The target was the Xcc1710-like domain-containing protein from Alcaligenaceae.

Target sequence: MLLQKENNPHLNTITAYGDDYVEINREKHHQSIWFMPEGTVQPLAITSVSQITPDTLRMLAGLDNVKQDPMAFLDGAAQVLPDNAPEVVLIGTGQRQQMLHPSLSVELLRLRIGVEVMDTSAAARTYNILMSEGRRVVAALLI

Starting minibinder: GLFFSFAKGYTEEERRLAEYYYERYREYFEERDDEEGLEELEEYFEFYFENGLGPFFRYLYYFFR

In silico complex, binder last:
Amino acid sequence: MLLQKENNPHLNTITAYGDDYVEINREKHHQSIWFMPEGTVQPLAITSVSQITPDTLRMLAGLDNVKQDPMAFLDGAAQVLPDNAPEVVLIGTGQRQQMLHPSLSVELLRLRIGVEVMDTSAAARTYNILMSEGRRVVAALLI
Amino acid sequence: GLFFSFAKGYTEEERRLAEYYYERYREYFEERDDEEGLEELEEYFEFYFENGLGPFFRYLYYFFR
Repeated sequence: MLLQKENNPHLNTITAYGDDYVEINREKHHQSIWFMPEGTVQPLAITSVSQITPDTLRMLAGLDNVKQDPMAFLDGAAQVLPDNAPEVVLIGTGQRQQMLHPSLSVELLRLRIGVEVMDTSAAARTYNILMSEGRRVVAALLI
Repeated sequence: GLFFSFAKGYTEEERRLAEYYYERYREYFEERDDEEGLEELEEYFEFYFENGLGPFFRYLYYFFR
């Protein structure tokens, strides 16, 4: 068995959560945030599921700089997926479970990027599991 | 639901998982008398299957625990 010497405090790990906060690496966040296992925790300037748009999901998936080829529509070609694209965008909807209309997710789903939506406490638990498995996840938690 | 019989392009396992989560959502909204949630559930799952949008069910079990 290999020792887990690569346990690292620089991976974003959710260490606690409550009704109005999520704690990442012992730092509490009382506003909506988004993050990946590596990198900084970013503020998310939305507070409700109703503010999520296709552009929101595109930004979370790191697709803002993906070239949109207008001829791809005519050819029926799929969009080009960057090498570092996430496997899943994980949405925490706050204290209550809410659903996200799948029409908002069409671009990501057709690129085989999952969009999974659950209350924020469930999203926090799910994120930690995916992060510990080395999966490419982007979490967006509404607080 | 009837829309599971129209889910072209889904594997048998994907259909079973979709039925599992559909039932879990339905129970969740029924227990809360949330008629709007039940209407959204029907609309949203129908949209998924009519448009061949998957995979979308891998991690939802953490919500339903």

All structures and binding effects here were predicted by a model, and experiments might show otherwise.

Round 1 made R58K in a binder loop, and computed binding went down sharply. Arg58 had hydrogen-bonded through its backbone to target Glu116, while lying near the like-charged target Arg135. The lysine variant could not be placed reliably on the target. Since lysine preserves both charge and backbone, the contacts did not explain this.

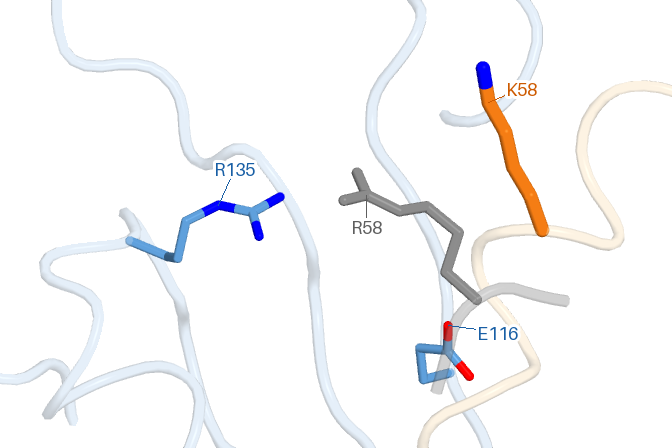
R58K, with the old side chain in gray, the new one in orange, and target Glu116 and Arg135 in blue. Here and below, any dashes link polar atoms that lie close in one sampled model; the discussion ignores those that don't recur across predictions.

Round 2 combined Y25T, E43H and Y59I, and the variant greatly underperformed the starting design in silico. No dependable binding arrangement emerged. Binder Tyr25 had rested against target Gln97 and Met99, binder Glu43 had hydrogen-bonded to target His101, and binder Tyr59 had covered target Val88, Glu116, Thr126 and Leu130. Losing the aromatic rings plausibly left too much surface exposed.

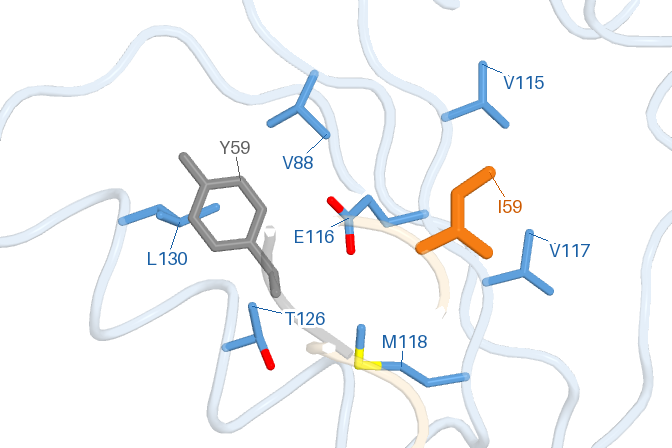
Y59I, overlaid on the earlier pose, among target Val88, Glu116, Thr126 and Leu130.

With L41V, F47W and R65Q in round 3, computed binding went up, and this design became the incumbent. In the binder's second helix, Val41 still met target Met99, and Trp47 lay against target His101, Pro102, Ser103 and Val106, as phenylalanine had. Binder position 65 made no lasting contact either way. The larger indole may have covered its patch better, but binder Glu40 also gained a hydrogen bond to the backbone of target Met99, and no substitution was isolated.

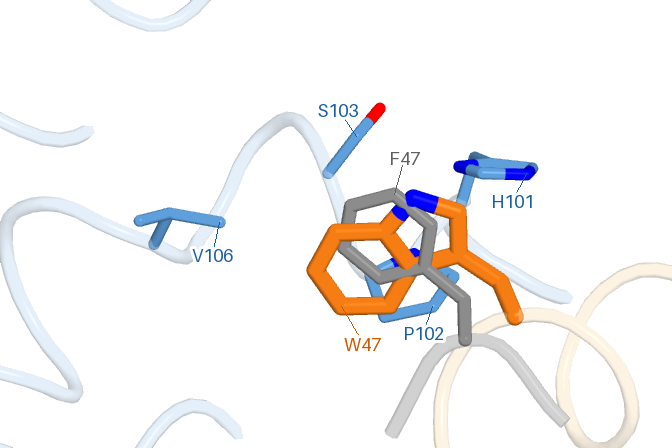
F47W against target His101, Pro102, Ser103 and Val106.

Round 4 paired R58K with F63A and underperformed the incumbent in silico by a wide margin. Binder Lys58 lacked arginine's salt bridge to target Glu87 and sat near the positive target Arg135. In the third helix, binder Ala63 still touched target Met118 but no longer reached target Gln97 or Ala122. Either loss could have contributed.

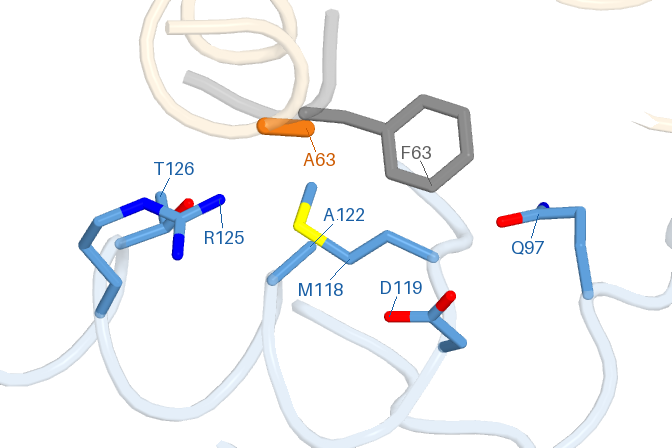
F63A beside target Gln97, Met118, Ala122 and Arg125.

Round 5 tried F56N with R58K, which outperformed the incumbent in silico, and both were carried forward. Binder Phe56 had spread over target Leu109 and Arg112 through Gly114. Asparagine kept the leucine contact and hydrogen-bonded to the backbone of target Val115, while binder Lys58 again gave up the salt bridge. An amide suits the exposed backbone of a strand, which may have offset that loss, although F56N was never tested alone.

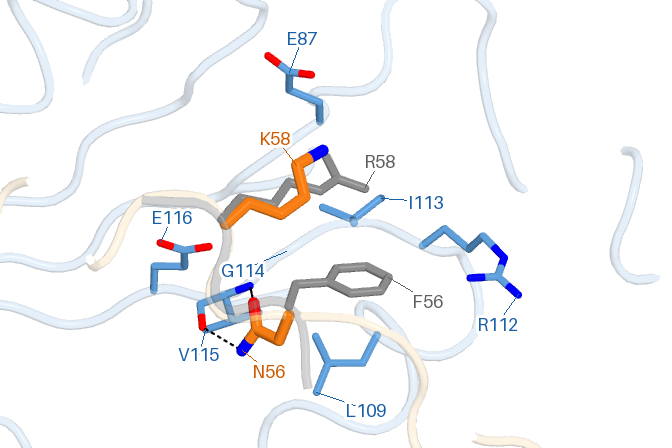
F56N and R58K along target Glu87, Leu109, Val115 and Glu116.

In round 6, W47H and L53I sent computed binding far down. Of the patch under binder Trp47, histidine retained only target Pro102. Binder Ile53 stayed against target Val106 and Leu109 but lost leucine's contact with target Pro102 and its backbone-to-backbone hydrogen bond with target Arg110. A smaller, more polar ring probably suited this largely nonpolar surface poorly.

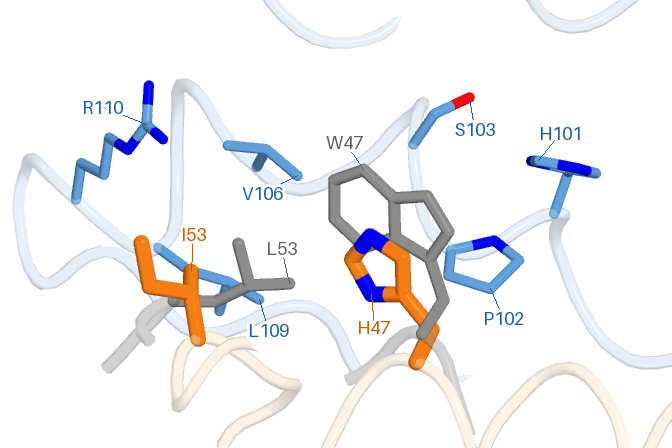
W47H and L53I near target Pro102, Val106, Leu109 and Arg110.

Round 7 introduced E46R and L60S. Computed binding rose, and the pair joined the incumbent. Binder position 46 had no stable contact before or after. Binder Ser60 kept leucine's backbone hydrogen bond to target Glu116 and also bonded to it through its side chain. A hydroxyl is a natural partner for glutamate, making this the likelier, though unproven, source of the gain.

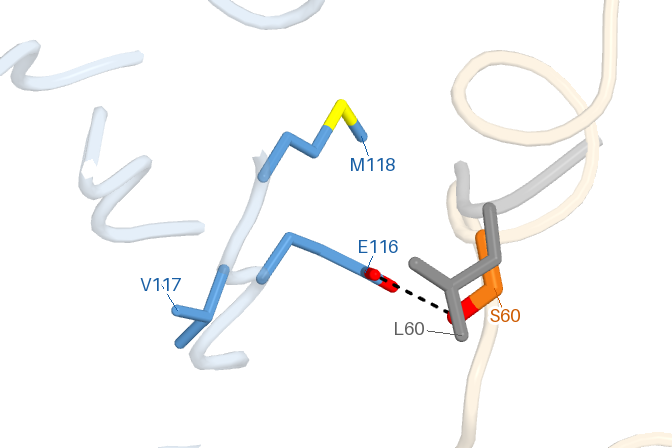
L60S next to target Glu116, Val117 and Met118.

E40Q and E43D, in round 8, left computed binding essentially unchanged, so the incumbent stayed. Binder Gln40 lost the salt bridge to target Arg96 but kept the hydrogen bond to the backbone of target Met99. The shorter binder Asp43 only grazed target His101. Apparently neither the salt bridge nor the histidine contact was essential.

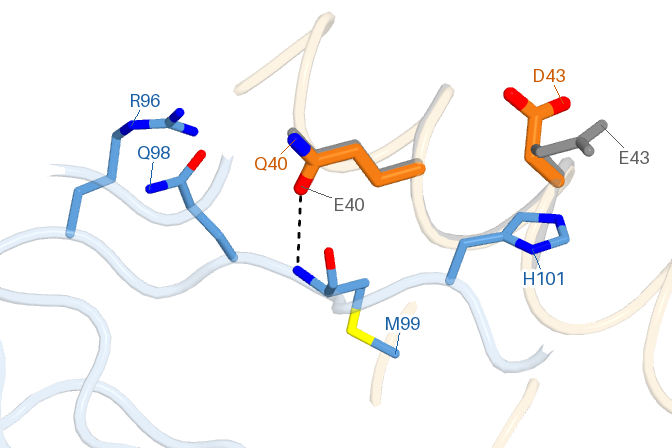
E40Q and E43D facing target Arg96, Met99 and His101.

Round 9 brought E43N, F45M and L53M, and the result underperformed badly in silico. Binder Asn43 lost the hydrogen bond to target His101, and binder position 45 lost a marginal touch on target Met99. Binder Met53 held target Leu109 but let go of target Val106 and Arg110. Because round 8 had tolerated a similar loss at position 43, suspicion fell on the methionines.

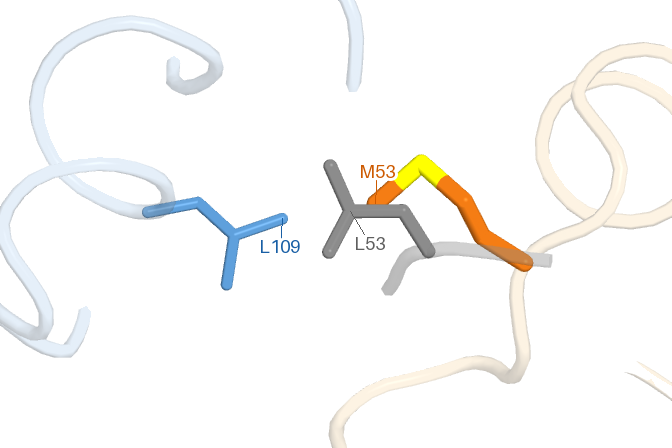
L53M at target Leu109, with the old binder overlaid on the new pose.

Round 10 changed the binder loop with P55E and N56S, and computed binding fell steeply. Binder Pro55 had leaned on target Leu109, whereas glutamate merely brushed target Arg112. Binder Asn56, only lightly engaged in this incumbent, gave way to a serine with no persistent contact. Removing the rigid proline may have loosened the loop.

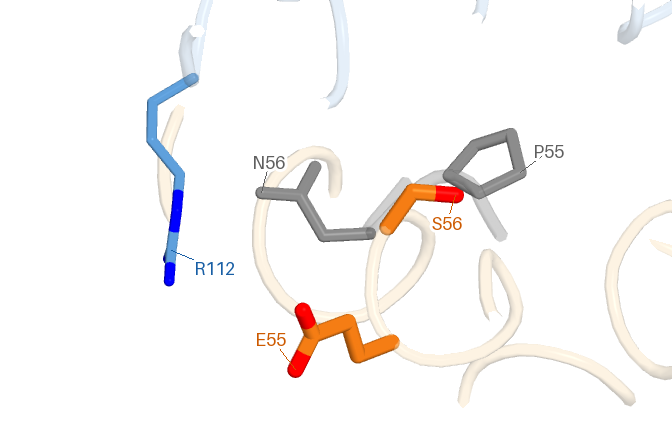
P55E and N56S near target Arg112, with the old binder overlaid on the new pose.

The round 11 variant, Y59K with S60P, heavily underperformed in silico. It yielded no trustworthy complex. Binder Tyr59 had hydrogen-bonded to target Glu87 and Arg135 while covering target Val88 and Leu130, a dual role that lysine would fill poorly. Proline at binder position 60 also removed the hydroxyl and backbone NH available to target Glu116.

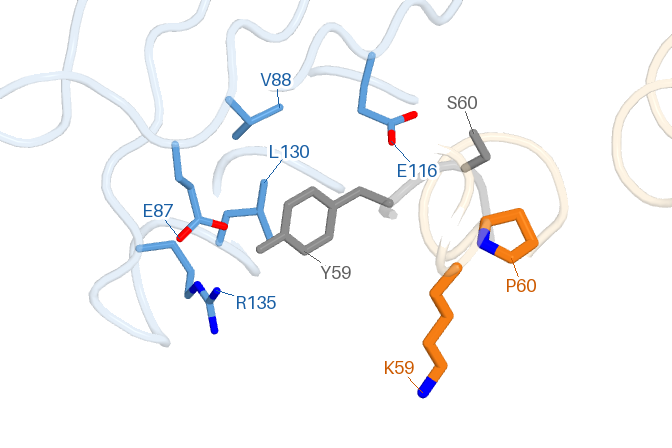
Y59K and S60P, overlaid on the earlier pose, with target Glu87, Val88, Glu116, Leu130 and Arg135.

Round 12 tested D34G and S60A, giving a large drop in computed binding. Glycine erased the salt bridge between binder Asp34 and target Arg96, and binder Ala60 no longer hydrogen-bonded to target Glu116. This fitted a role for the serine hydroxyl, though the lost charge pair could also have been responsible.

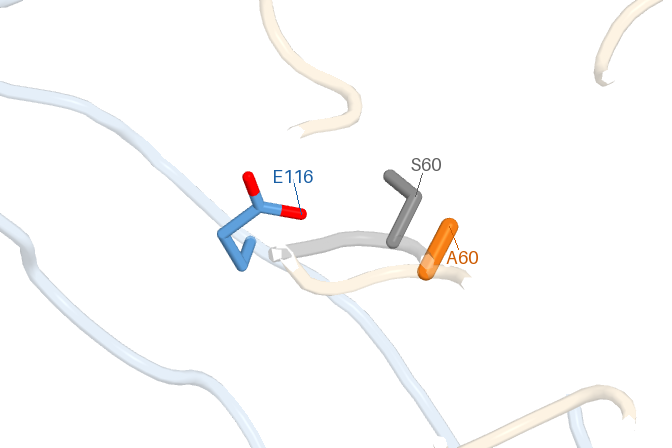
S60A beside target Glu116.

After E43H and G54L in round 13, computed binding went down. Binder His43 scarcely reached target His101, and binder Leu54 engaged target Leu109 no more than glycine had. Its neighbors, binder Leu53 and Pro55, both came away from that target leucine, suggesting that the loop's shape relied on glycine's backbone freedom.

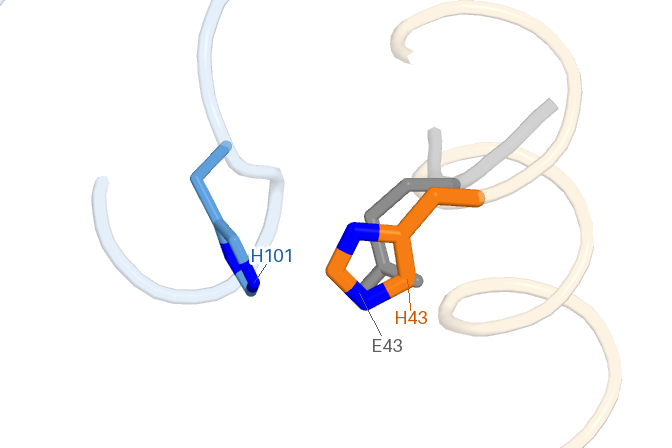
E43H opposite target His101.

Round 14 combined W47F, L53I and F63A, and strongly underperformed the incumbent in silico. Each position covered less: binder Phe47 lost target Val106, binder Ile53 lost target Leu109 and Arg110, and binder Ala63 lost target Gln97. Thinner packing was a reasonable explanation, but the individual costs could not be separated.

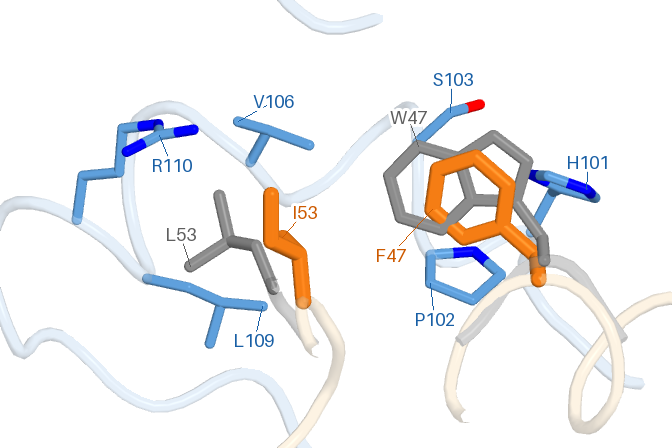
W47F and L53I by target His101, Pro102, Val106 and Leu109.

Round 15 made the single substitution Y28F in the first helix, which outperformed the incumbent in silico and was kept. Both rings lay against target Gln97, so the local contact did not explain the gain. Farther away, binder Glu14 formed a salt bridge with target Arg112, and binder Leu53 regained target Pro102 and its backbone bond with target Arg110. Removing the hydroxyl may have let the binder settle differently.

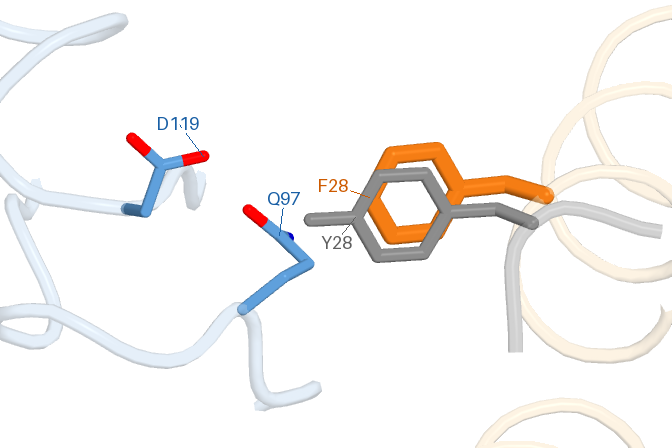
Y28F near target Gln97 and Asp119.

In round 16, Y62M alone drove computed binding far down. Methionine still touched target Thr126 and Ile129, but lacked the hydrogen bond from binder Tyr62 to target Glu133. Nonpolar contact alone seemed insufficient on this target helix, where tyrosine offered both a rigid ring and a hydrogen-bond donor.

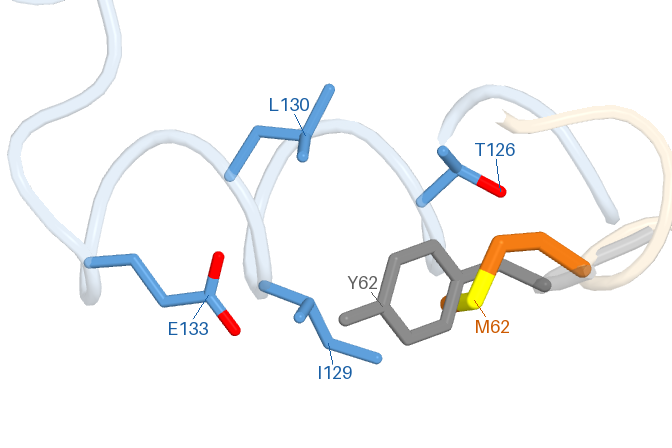
Y62M against target Thr126, Ile129, Leu130 and Glu133.

Round 17, with W47F and S60F, underperformed severely in silico. Binder Phe47 touched the same target residues as tryptophan, whereas binder Phe60 lost the hydrogen bonding to target Glu116 and found no replacement. That pointed toward position 60, although the smaller ring at position 47 may have added to the cost.

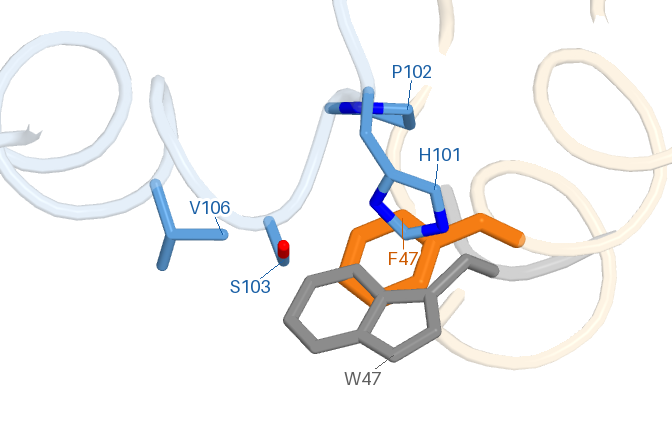
W47F over target His101, Pro102, Ser103 and Val106.

Round 18 made N56D, and computed binding dropped sharply. Binder Asn56 had touched target Leu109 and hydrogen-bonded to the backbone of target Val115. Aspartate did neither and placed a negative charge near target Glu116. As the side chains are similar in size, repulsion and the missing amide donor were the likely causes.

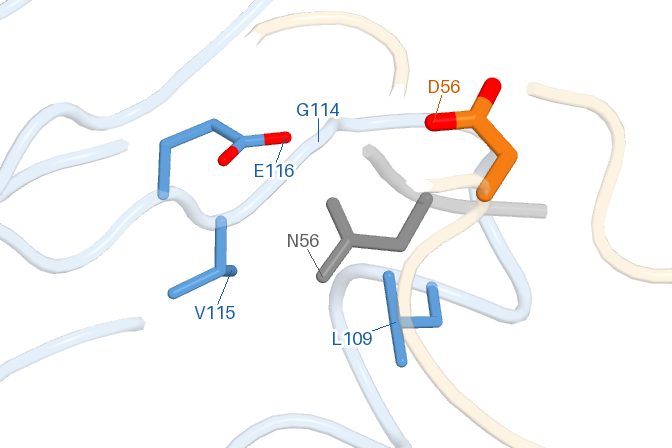
N56D beside target Leu109, Val115 and Glu116.

The best design was the incumbent from round 15, which far outperformed the start in silico and had a confidently predicted interface. It carried Y28F, L41V, E46R, F47W, F56N, R58K, L60S and R65Q.

Final sequence: GLFFSFAKGYTEEERRLAEYYYERYREFFEERDDEEGLEEVEEYFRWYFENGLGPNFKYSYYFFQ

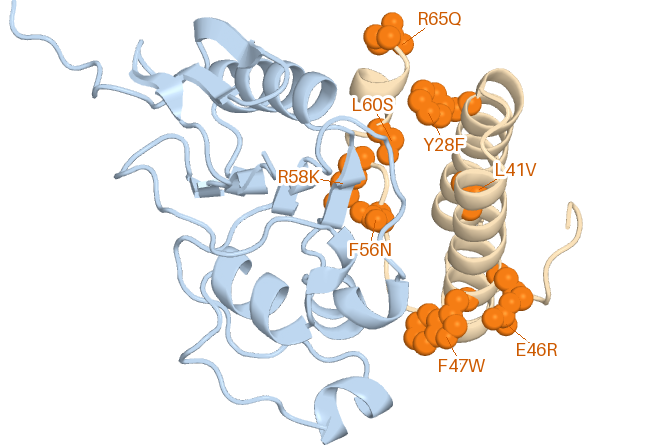
The final complex, with the target in pale blue, the binder in pale orange and the substituted side chains as orange spheres.

Overall, the predictions favored a binder that hydrogen-bonded along the target strand at Val115 and Glu116, using the backbone of binder positions 57 to 60, a neutral amide at 56 and a small hydroxyl side chain at 60. Binder Tyr59 and Tyr62 combined ring packing with hydrogen bonds to target Glu87 and Glu133, respectively. Around this polar center, the preference was for hydrophobic cover: binder Trp47 and Leu53 on the target helix from Pro102 to Arg110, and aromatic rings at binder positions 25, 28, 29, 44 and 63 around target Gln97, Met99 and Met118.

The clearest things to avoid for predicted binding were aspartate at binder position 56 and methionine at 62, while lysine at 58 succeeded only alongside Asn56. Combined substitutions also argued, less directly, against shrinking binder residues 47, 59 or 63, replacing Ser60, or disturbing the binder's Leu53, Gly54 and Pro55.